A tryptophan lies exposed just ahead of the two active-site cysteines of this bacterial thioredoxin. From there the binding site ran along a series of loops to a helix bearing a phenylalanine and several charged residues. The binder was a 94-residue miniprotein. All structures and binding effects described here were computed, and none were measured.

Target sequence: MAGIQDVSSQAFDAVIRDSQVPVLVDFWADWCAPCKAMEPMLEEMNQLLGGRVRFVKVNVDEARQIAIRYQIQSVPTLLVFQAGRPVDTITGVPPRFTLRDRIEKHVL

Starting binder: SLEEKLKRILEIMKEAKKEVEKIPEDLEDEEELKKRYEKIAERIAKGLEEEGLPISPEKAMDLYFSIMNGPFVPNEKEVSVLEQVELAIKKVLQ

Folding the sequences together gives this model.
Amino acid sequence: MAGIQDVSSQAFDAVIRDSQVPVLVDFWADWCAPCKAMEPMLEEMNQLLGGRVRFVKVNVDEARQIAIRYQIQSVPTLLVFQAGRPVDTITGVPPRFTLRDRIEKHVL
Amino acid sequence: SLEEKLKRILEIMKEAKKEVEKIPEDLEDEEELKKRYEKIAERIAKGLEEEGLPISPEKAMDLYFSIMNGPFVPNEKEVSVLEQVELAIKKVLQ
Repeated sequence: MAGIQDVSSQAFDAVIRDSQVPVLVDFWADWCAPCKAMEPMLEEMNQLLGGRVRFVKVNVDEARQIAIRYQIQSVPTLLVFQAGRPVDTITGVPPRFTLRDRIEKHVL
Repeated sequence: SLEEKLKRILEIMKEAKKEVEKIPEDLEDEEELKKRYEKIAERIAKGLEEEGLPISPEKAMDLYFSIMNGPFVPNEKEVSVLEQVELAIKKVLQ
């Protein structure tokens, strides 16, 4: 039913600015096998934390200006936004417990 | 030299990968998983400190994931392994 929403260049700023909870942004690409392998873990986190963290994803080839603005030089990269500003960055694919713990730091 | 330092950092990460690979894939005990990763992170951090990069075990583990478990540079131009290591370091220190 509810998957992680792919956000366009045009919608990105509003999503980050208007969210009342932290926003986790998954920067990914079609050619990125580790990105696809991480999807089940992110979907699980969305089920567990979706009311307290907003999960979205951004395709770096389709939203290149966003990727350039935030200096996304590789994928996967997860950015956590809070109050409109990036507060955490995770590159590569961590274990599930590491990802959960890193995200939860920003909920409280 | 910078190249020699980057090579030694890459070797630290390769050794850490061998330790990660010793963790059973079916290990479900989260506390045991955390303990094993904490030990690996501390070993990485110690090795990096000896190379002039004193960062926390948490950041050392972030660097490991960036170098060993991810990510692709999205360009067809050749990027050497050492260049990839340097980029990962810059990102973690940012």

In the starting model, the binder's helix 2 lay against target F97, and its helix 3 covered target V93 to P95, with E58 and D62 forming salt bridges to target K105 and R102. The following loop ran past target V75 to the tryptophan, W31. Each step was compared with the reference, the best design up to that point.

## Step 1: Y37→M

Y37→M, in the binder's helix 2, reduced predicted binding. The tyrosine had packed against target P95 and F97, whereas the methionine variant could not be docked with confidence. A flat ring probably suited those two cyclic side chains better than a flexible one did. The starting design remained the reference.

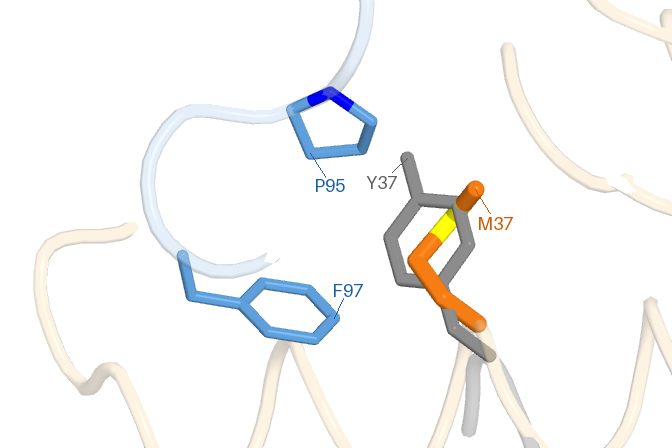
Y37→M beside target P95 and F97, with the old side chain in gray, the new one in orange and target residues in blue. Here and below, any dashes link polar atoms that lie close in one sampled model; the text counts only contacts that most of the models share.

## Step 2: N69→G

With N69→G in the binder's loop, the modelled interface improved greatly. The asparagine had hydrogen-bonded to the backbone of target V93; glycine only grazed target P34, P76, G92 and V93. However, binder P71 gained packing on target W31 and C32, and binder S66 gained a backbone hydrogen bond to target T91, although binder K34 lost its salt bridge to target D101. Removing the side chain may have let the loop settle closer. This variant became the reference.

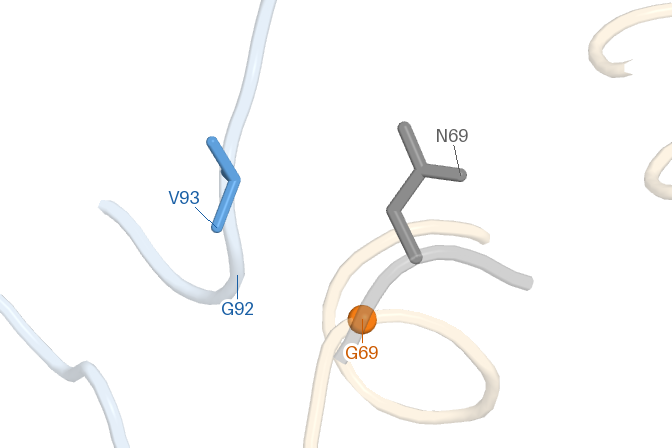
N69→G near target G92 and V93.

## Step 3: L33→E and P71→N

Computed binding went down when L33→E in helix 2 was combined with P71→N in the loop. The glutamate still packed on target F97, as leucine had. Proline had touched target W31, C32, P34 and V75; asparagine kept only P34 and the backbone hydrogen bond with V75. Binder S66 also lost its hydrogen bonds to target T91. This step alone could not apportion the loss, and neither change was kept.

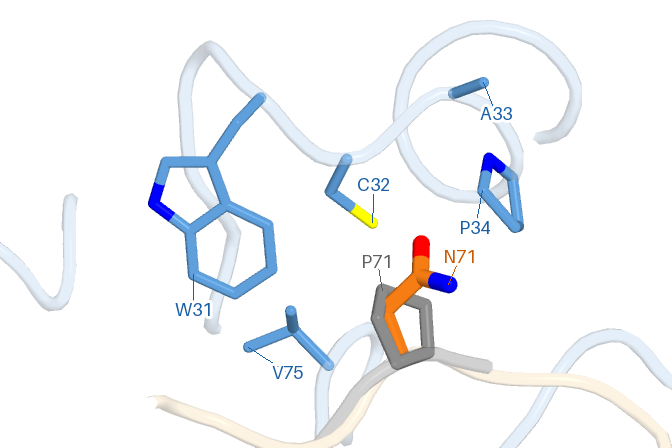
P71→N with target W31, C32, A33, P34 and V75.

## Step 4: G69→S

G69→S made the modelled interface deteriorate sharply. Where glycine had made only glancing contacts, serine packed on target G92, and two hydrogen bonds disappeared: the backbone bond from binder S66 to target T91, and the bond from binder K91 to the backbone of target Q71. In this version of the loop, even a small side chain seemed to disturb the fit. Glycine stayed.

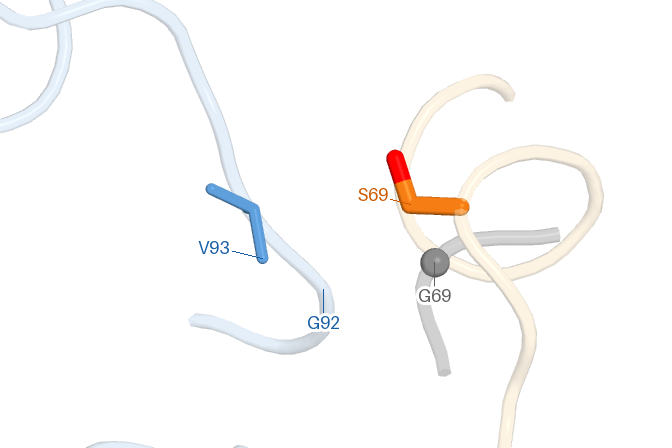
G69→S next to target G92 and V93.

## Step 5: P71→N

On its own, P71→N reduced predicted binding. The asparagine retained target W31, P34 and the backbone bond with V75, but gave up packing on C32 and V75. Binder S66 lost its backbone bond to target T91, while binder K34 regained target D101. Proline's nonpolar ring apparently fitted better in this setting, and it was retained. The loss in step 3 therefore need not have come from L33→E.

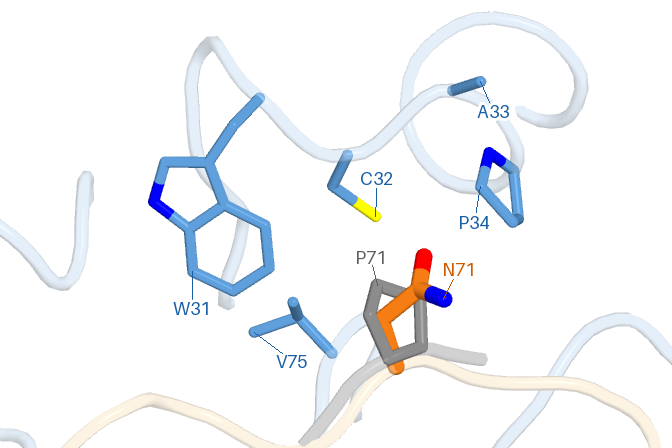
P71→N facing target W31, C32, A33, P34 and V75.

## Step 6: E30→V

After E30→V in helix 2, computed binding went down steeply. Glutamate had done two jobs, packing on target F97 and forming a salt bridge with target R100. The valine variant had no reliable docked structure, but a short, uncharged side chain could not have supplied that ion pair. The reference stood.

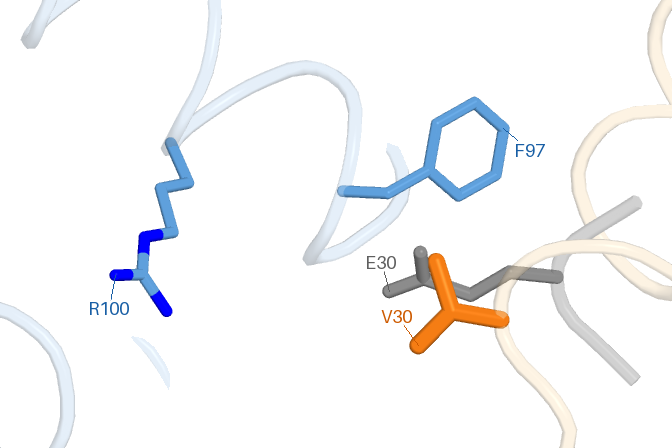
E30→V by target F97 and R100.

## Step 7: E30→D and P71→S

Together, E30→D and P71→S left predicted binding much reduced. Aspartate formed salt bridges with target R96 and R100 but no longer packed on F97. Serine kept the backbone bond with target V75 and none of proline's packing, and binder S66 lost its hydrogen bonds to target T91. The additional salt bridge apparently did not make up for the lost contacts, though either change could have been responsible. Both were dropped.

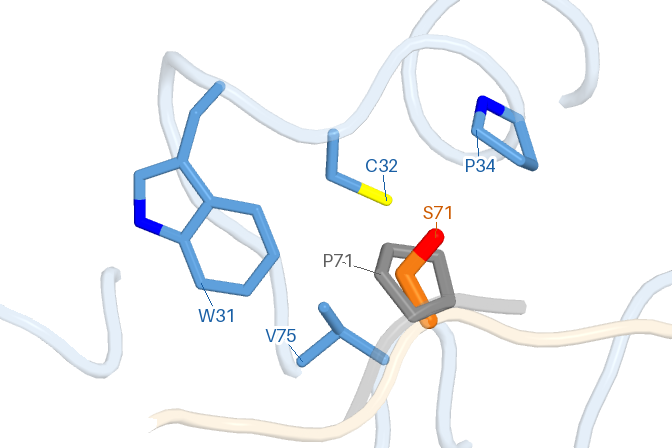
P71→S with target W31, C32, P34 and V75.

## Step 8: G70→A and P71→N

The modelled interface improved with the adjacent loop changes G70→A and P71→N. Glycine had brushed target P34, S74 and V75; alanine lay lightly against S74, V75, P76, T91 and G92. The asparagine kept only target P34 and the backbone bond with V75, and binder S66 traded its hydrogen bonds to target T91 for packing.

Since P71→N alone had been unfavorable, the alanine made the difference in this pair, although it was never tried by itself. The contacts did not explain the gain; perhaps the methyl group filled a little space or restrained the loop. Both changes entered the reference.

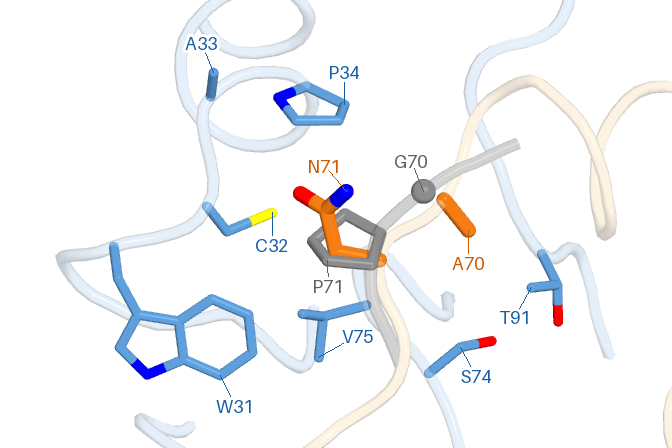
G70→A and P71→N among target W31, C32, A33, P34, S74, V75 and T91.

## Step 9: A70→P

A70→P sent computed binding far down. Proline still skimmed target S74 and V75, but not P76, T91 or G92. Binder F65 lost its packing on target V93, binder V73 lost target V75, and binder F72 moved from target Q73 to S74. The ring probably forced a backbone shape that displaced its neighbors. Alanine was kept.

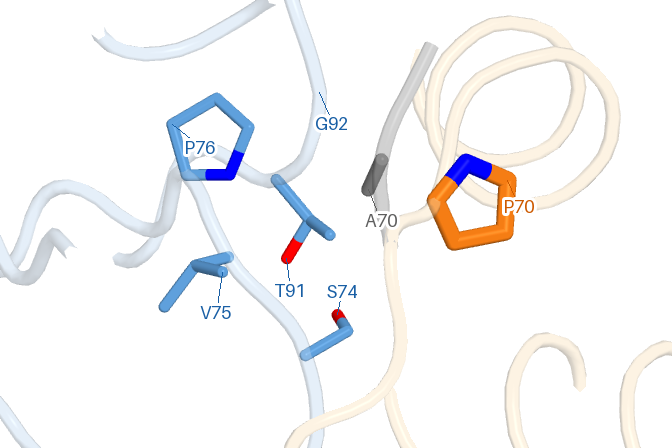
A70→P alongside target S74, V75, P76, T91 and G92.

## Step 10: K34→F and N71→H

Pairing K34→F in helix 2 with N71→H in the loop caused the modelled interface to deteriorate badly. The lysine had packed on target F97 near R100, and the asparagine had contacted target P34 and the V75 backbone. No confident placement emerged for the variant, so the effects of the two rings could not be separated. Neither was adopted.

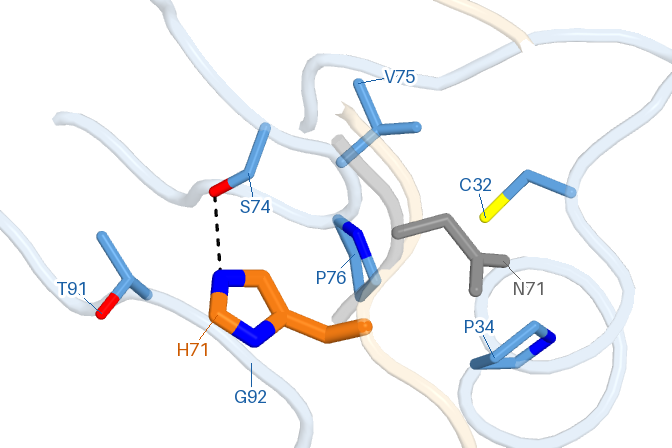
N71→H near target C32, P34, S74, V75, P76, T91 and G92.

## Step 11: G69→S

G69→S, now made beside binder A70 and N71, improved predicted binding. In place of glycine's faint contacts, serine packed on target V93 and hydrogen-bonded to its backbone, recovering the original asparagine's bond with a smaller side chain. The same change had been strongly unfavorable in step 4, and only binder positions 70 and 71 differed between the two. They presumably repositioned the loop so that the hydroxyl could reach V93. This design became the reference.

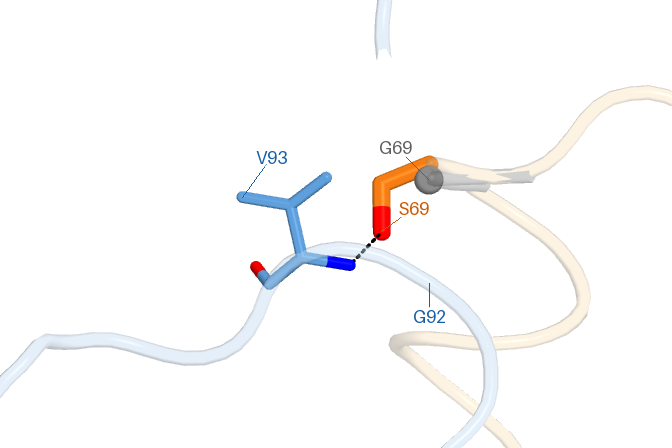
G69→S beside target G92 and V93.

## Step 12: F72→W and P74→Y

Computed binding went down with F72→W and P74→Y, further along the binder's loop. Tryptophan packed on target Q73 just as phenylalanine had. Proline had rested on target W31, whereas tyrosine left it and only grazed target R64. Losing the proline-on-indole contact was a plausible cause, but the changes were not tested separately. The reference was unaltered.

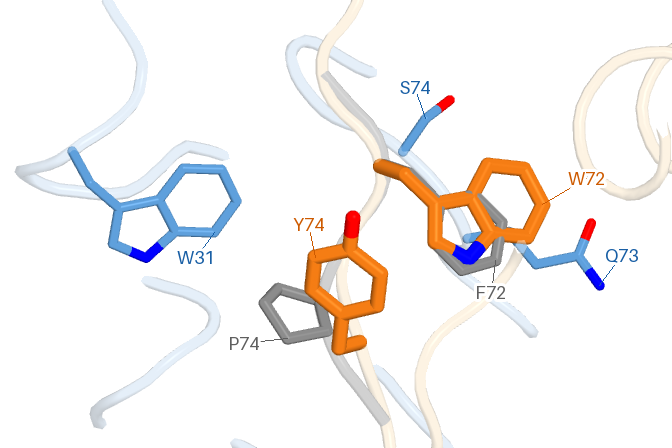
F72→W and P74→Y with target W31, Q73 and S74.

## Step 13: N71→F

Predicted binding was greatly reduced by N71→F. The phenylalanine kept asparagine's contacts with target P34 and the V75 backbone, and added packing on W31. Yet binder S66 lost a backbone-to-backbone hydrogen bond with target T91, and binder V73 no longer packed on target V75. The large ring seemed to gain its contact at the expense of the loop's overall fit, so asparagine stayed.

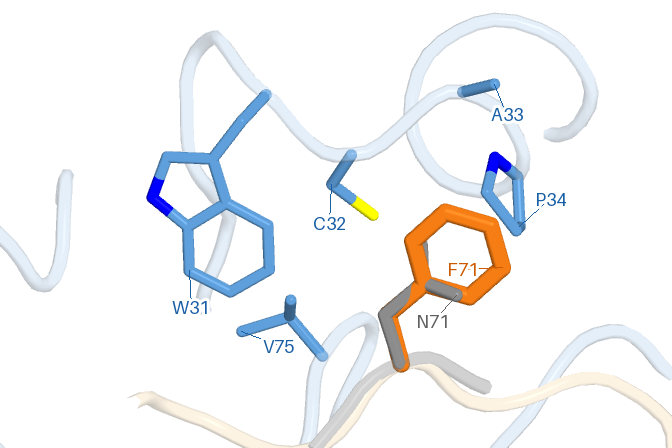
N71→F against target W31, C32, A33, P34 and V75.

## Step 14: K34→N

With K34→N in helix 2, the modelled interface deteriorated severely. Despite lying near the like charge of target R100, lysine had packed on target F97 and formed a salt bridge with D101. The variant could not be positioned with confidence. Asparagine, like the phenylalanine tried earlier, lacked lysine's combination of a long flexible chain and a positive tip, which may have mattered here. Lysine was retained.

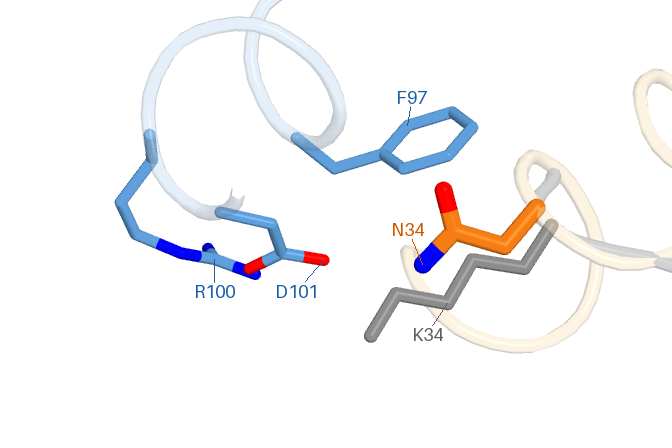
K34→N near target F97, R100 and D101, with the variant laid onto the earlier design's pose.

## Step 15: M61→Y and A70→G

M61→Y in helix 3, made together with A70→G in the loop, drove computed binding sharply down. The methionine had made no consistent target contact, and the alanine only light ones around target V75 and T91. The variant gave no dependable complex. Tyrosine might have crowded the binder's own packing, or glycine might have loosened the loop, but the model could not distinguish these. Neither change went forward.

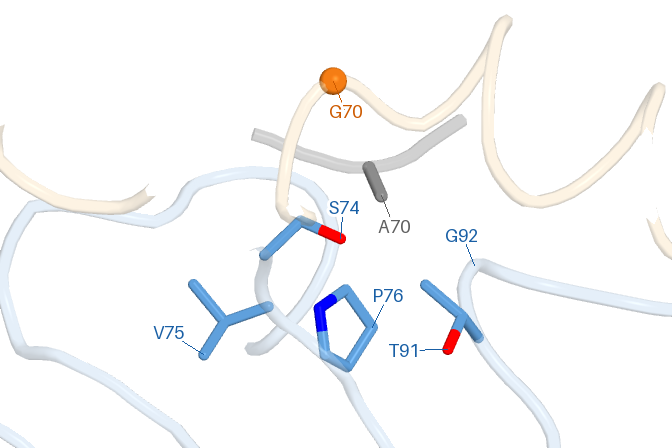
A70→G by target S74, V75, P76, T91 and G92, with the variant superimposed on the earlier design's pose.

## Step 16: E30→Y

E30→Y in helix 2 reduced predicted binding by a wide margin. Tyrosine packed on target F97 and D101 and hydrogen-bonded to D101. However, the salt bridge with target R100 was gone, as was the one from binder K34 to D101. Of the four residues seen at this position, only glutamate both packed on F97 and paired with R100, which probably explained its advantage. It stayed.

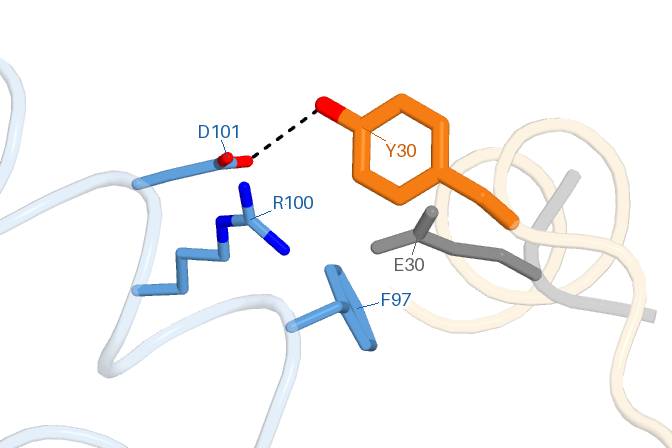
E30→Y with target F97, R100 and D101.

## Step 17: F65→L

Predicted binding was essentially unchanged by F65→L in helix 3. Phenylalanine had covered target V93, P94 and P95, while leucine packed on P94 alone. The smaller footprint carried no evident cost, suggesting that a nonpolar side chain could serve here without being aromatic. With nothing gained, the reference kept phenylalanine.

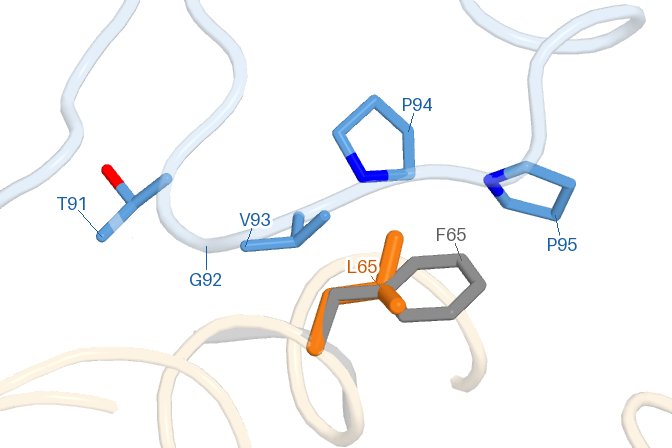
F65→L over target T91, G92, V93, P94 and P95.

## Step 18: K91→L

The modelled interface deteriorated with K91→L in the binder's helix 4. Lysine had hydrogen-bonded to the backbone of target Q71. Leucine, with no side-chain donor, only brushed target Q71 and Q73, and new packing of binder L87 on Q73 evidently did not compensate. This edge of the site seemed to prefer a polar partner, and the change was dropped.

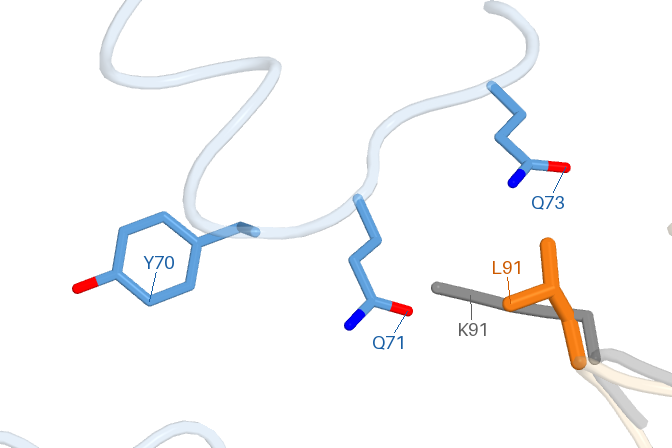
K91→L near target Y70, Q71 and Q73.

## What the predictions favor

The best design came from step 11 and carried N69→S, G70→A and P71→N. Its interface was confidently modelled, and its predicted binding was greatly improved over the start.

Final binder: SLEEKLKRILEIMKEAKKEVEKIPEDLEDEEELKKRYEKIAERIAKGLEEEGLPISPEKAMDLYFSIMSANFVPNEKEVSVLEQVELAIKKVLQ

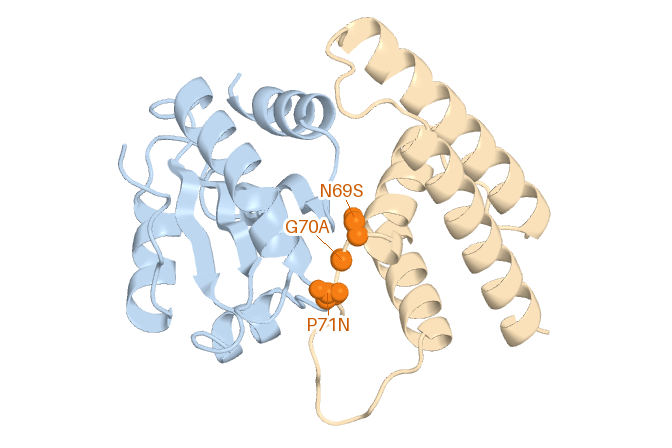
The whole final complex, with the target in pale blue, the binder in pale orange and side chains that differ from the start as orange spheres.

Around target F97, the predictions favored side chains that packed against the ring while matching their other neighbors: glutamate at binder position 30 for target R100, lysine at 34 for target D101, and an aromatic at 37 for target P95. Every replacement tried at these positions came with reduced predicted binding. Binder position 65 accepted either phenylalanine or leucine over target P94, and lysine was preferred at 91 for the target Q71 backbone. The salt bridges from binder E58 and D62 were present in the final model but never tested.

In the binder's loop, the models favored compact residues that allowed hydrogen bonds to the target's backbone: S69 to target V93, N71 to target V75 and V73 to target Q73, with A70 fitting closely and P74 resting on target W31. They argued against proline at binder position 70, a bulky ring at 71, and giving up salt bridges or backbone hydrogen bonds for extra nonpolar contact. Binder positions 69 to 71 were best judged as a unit, because the residue favored at one depended on its neighbors.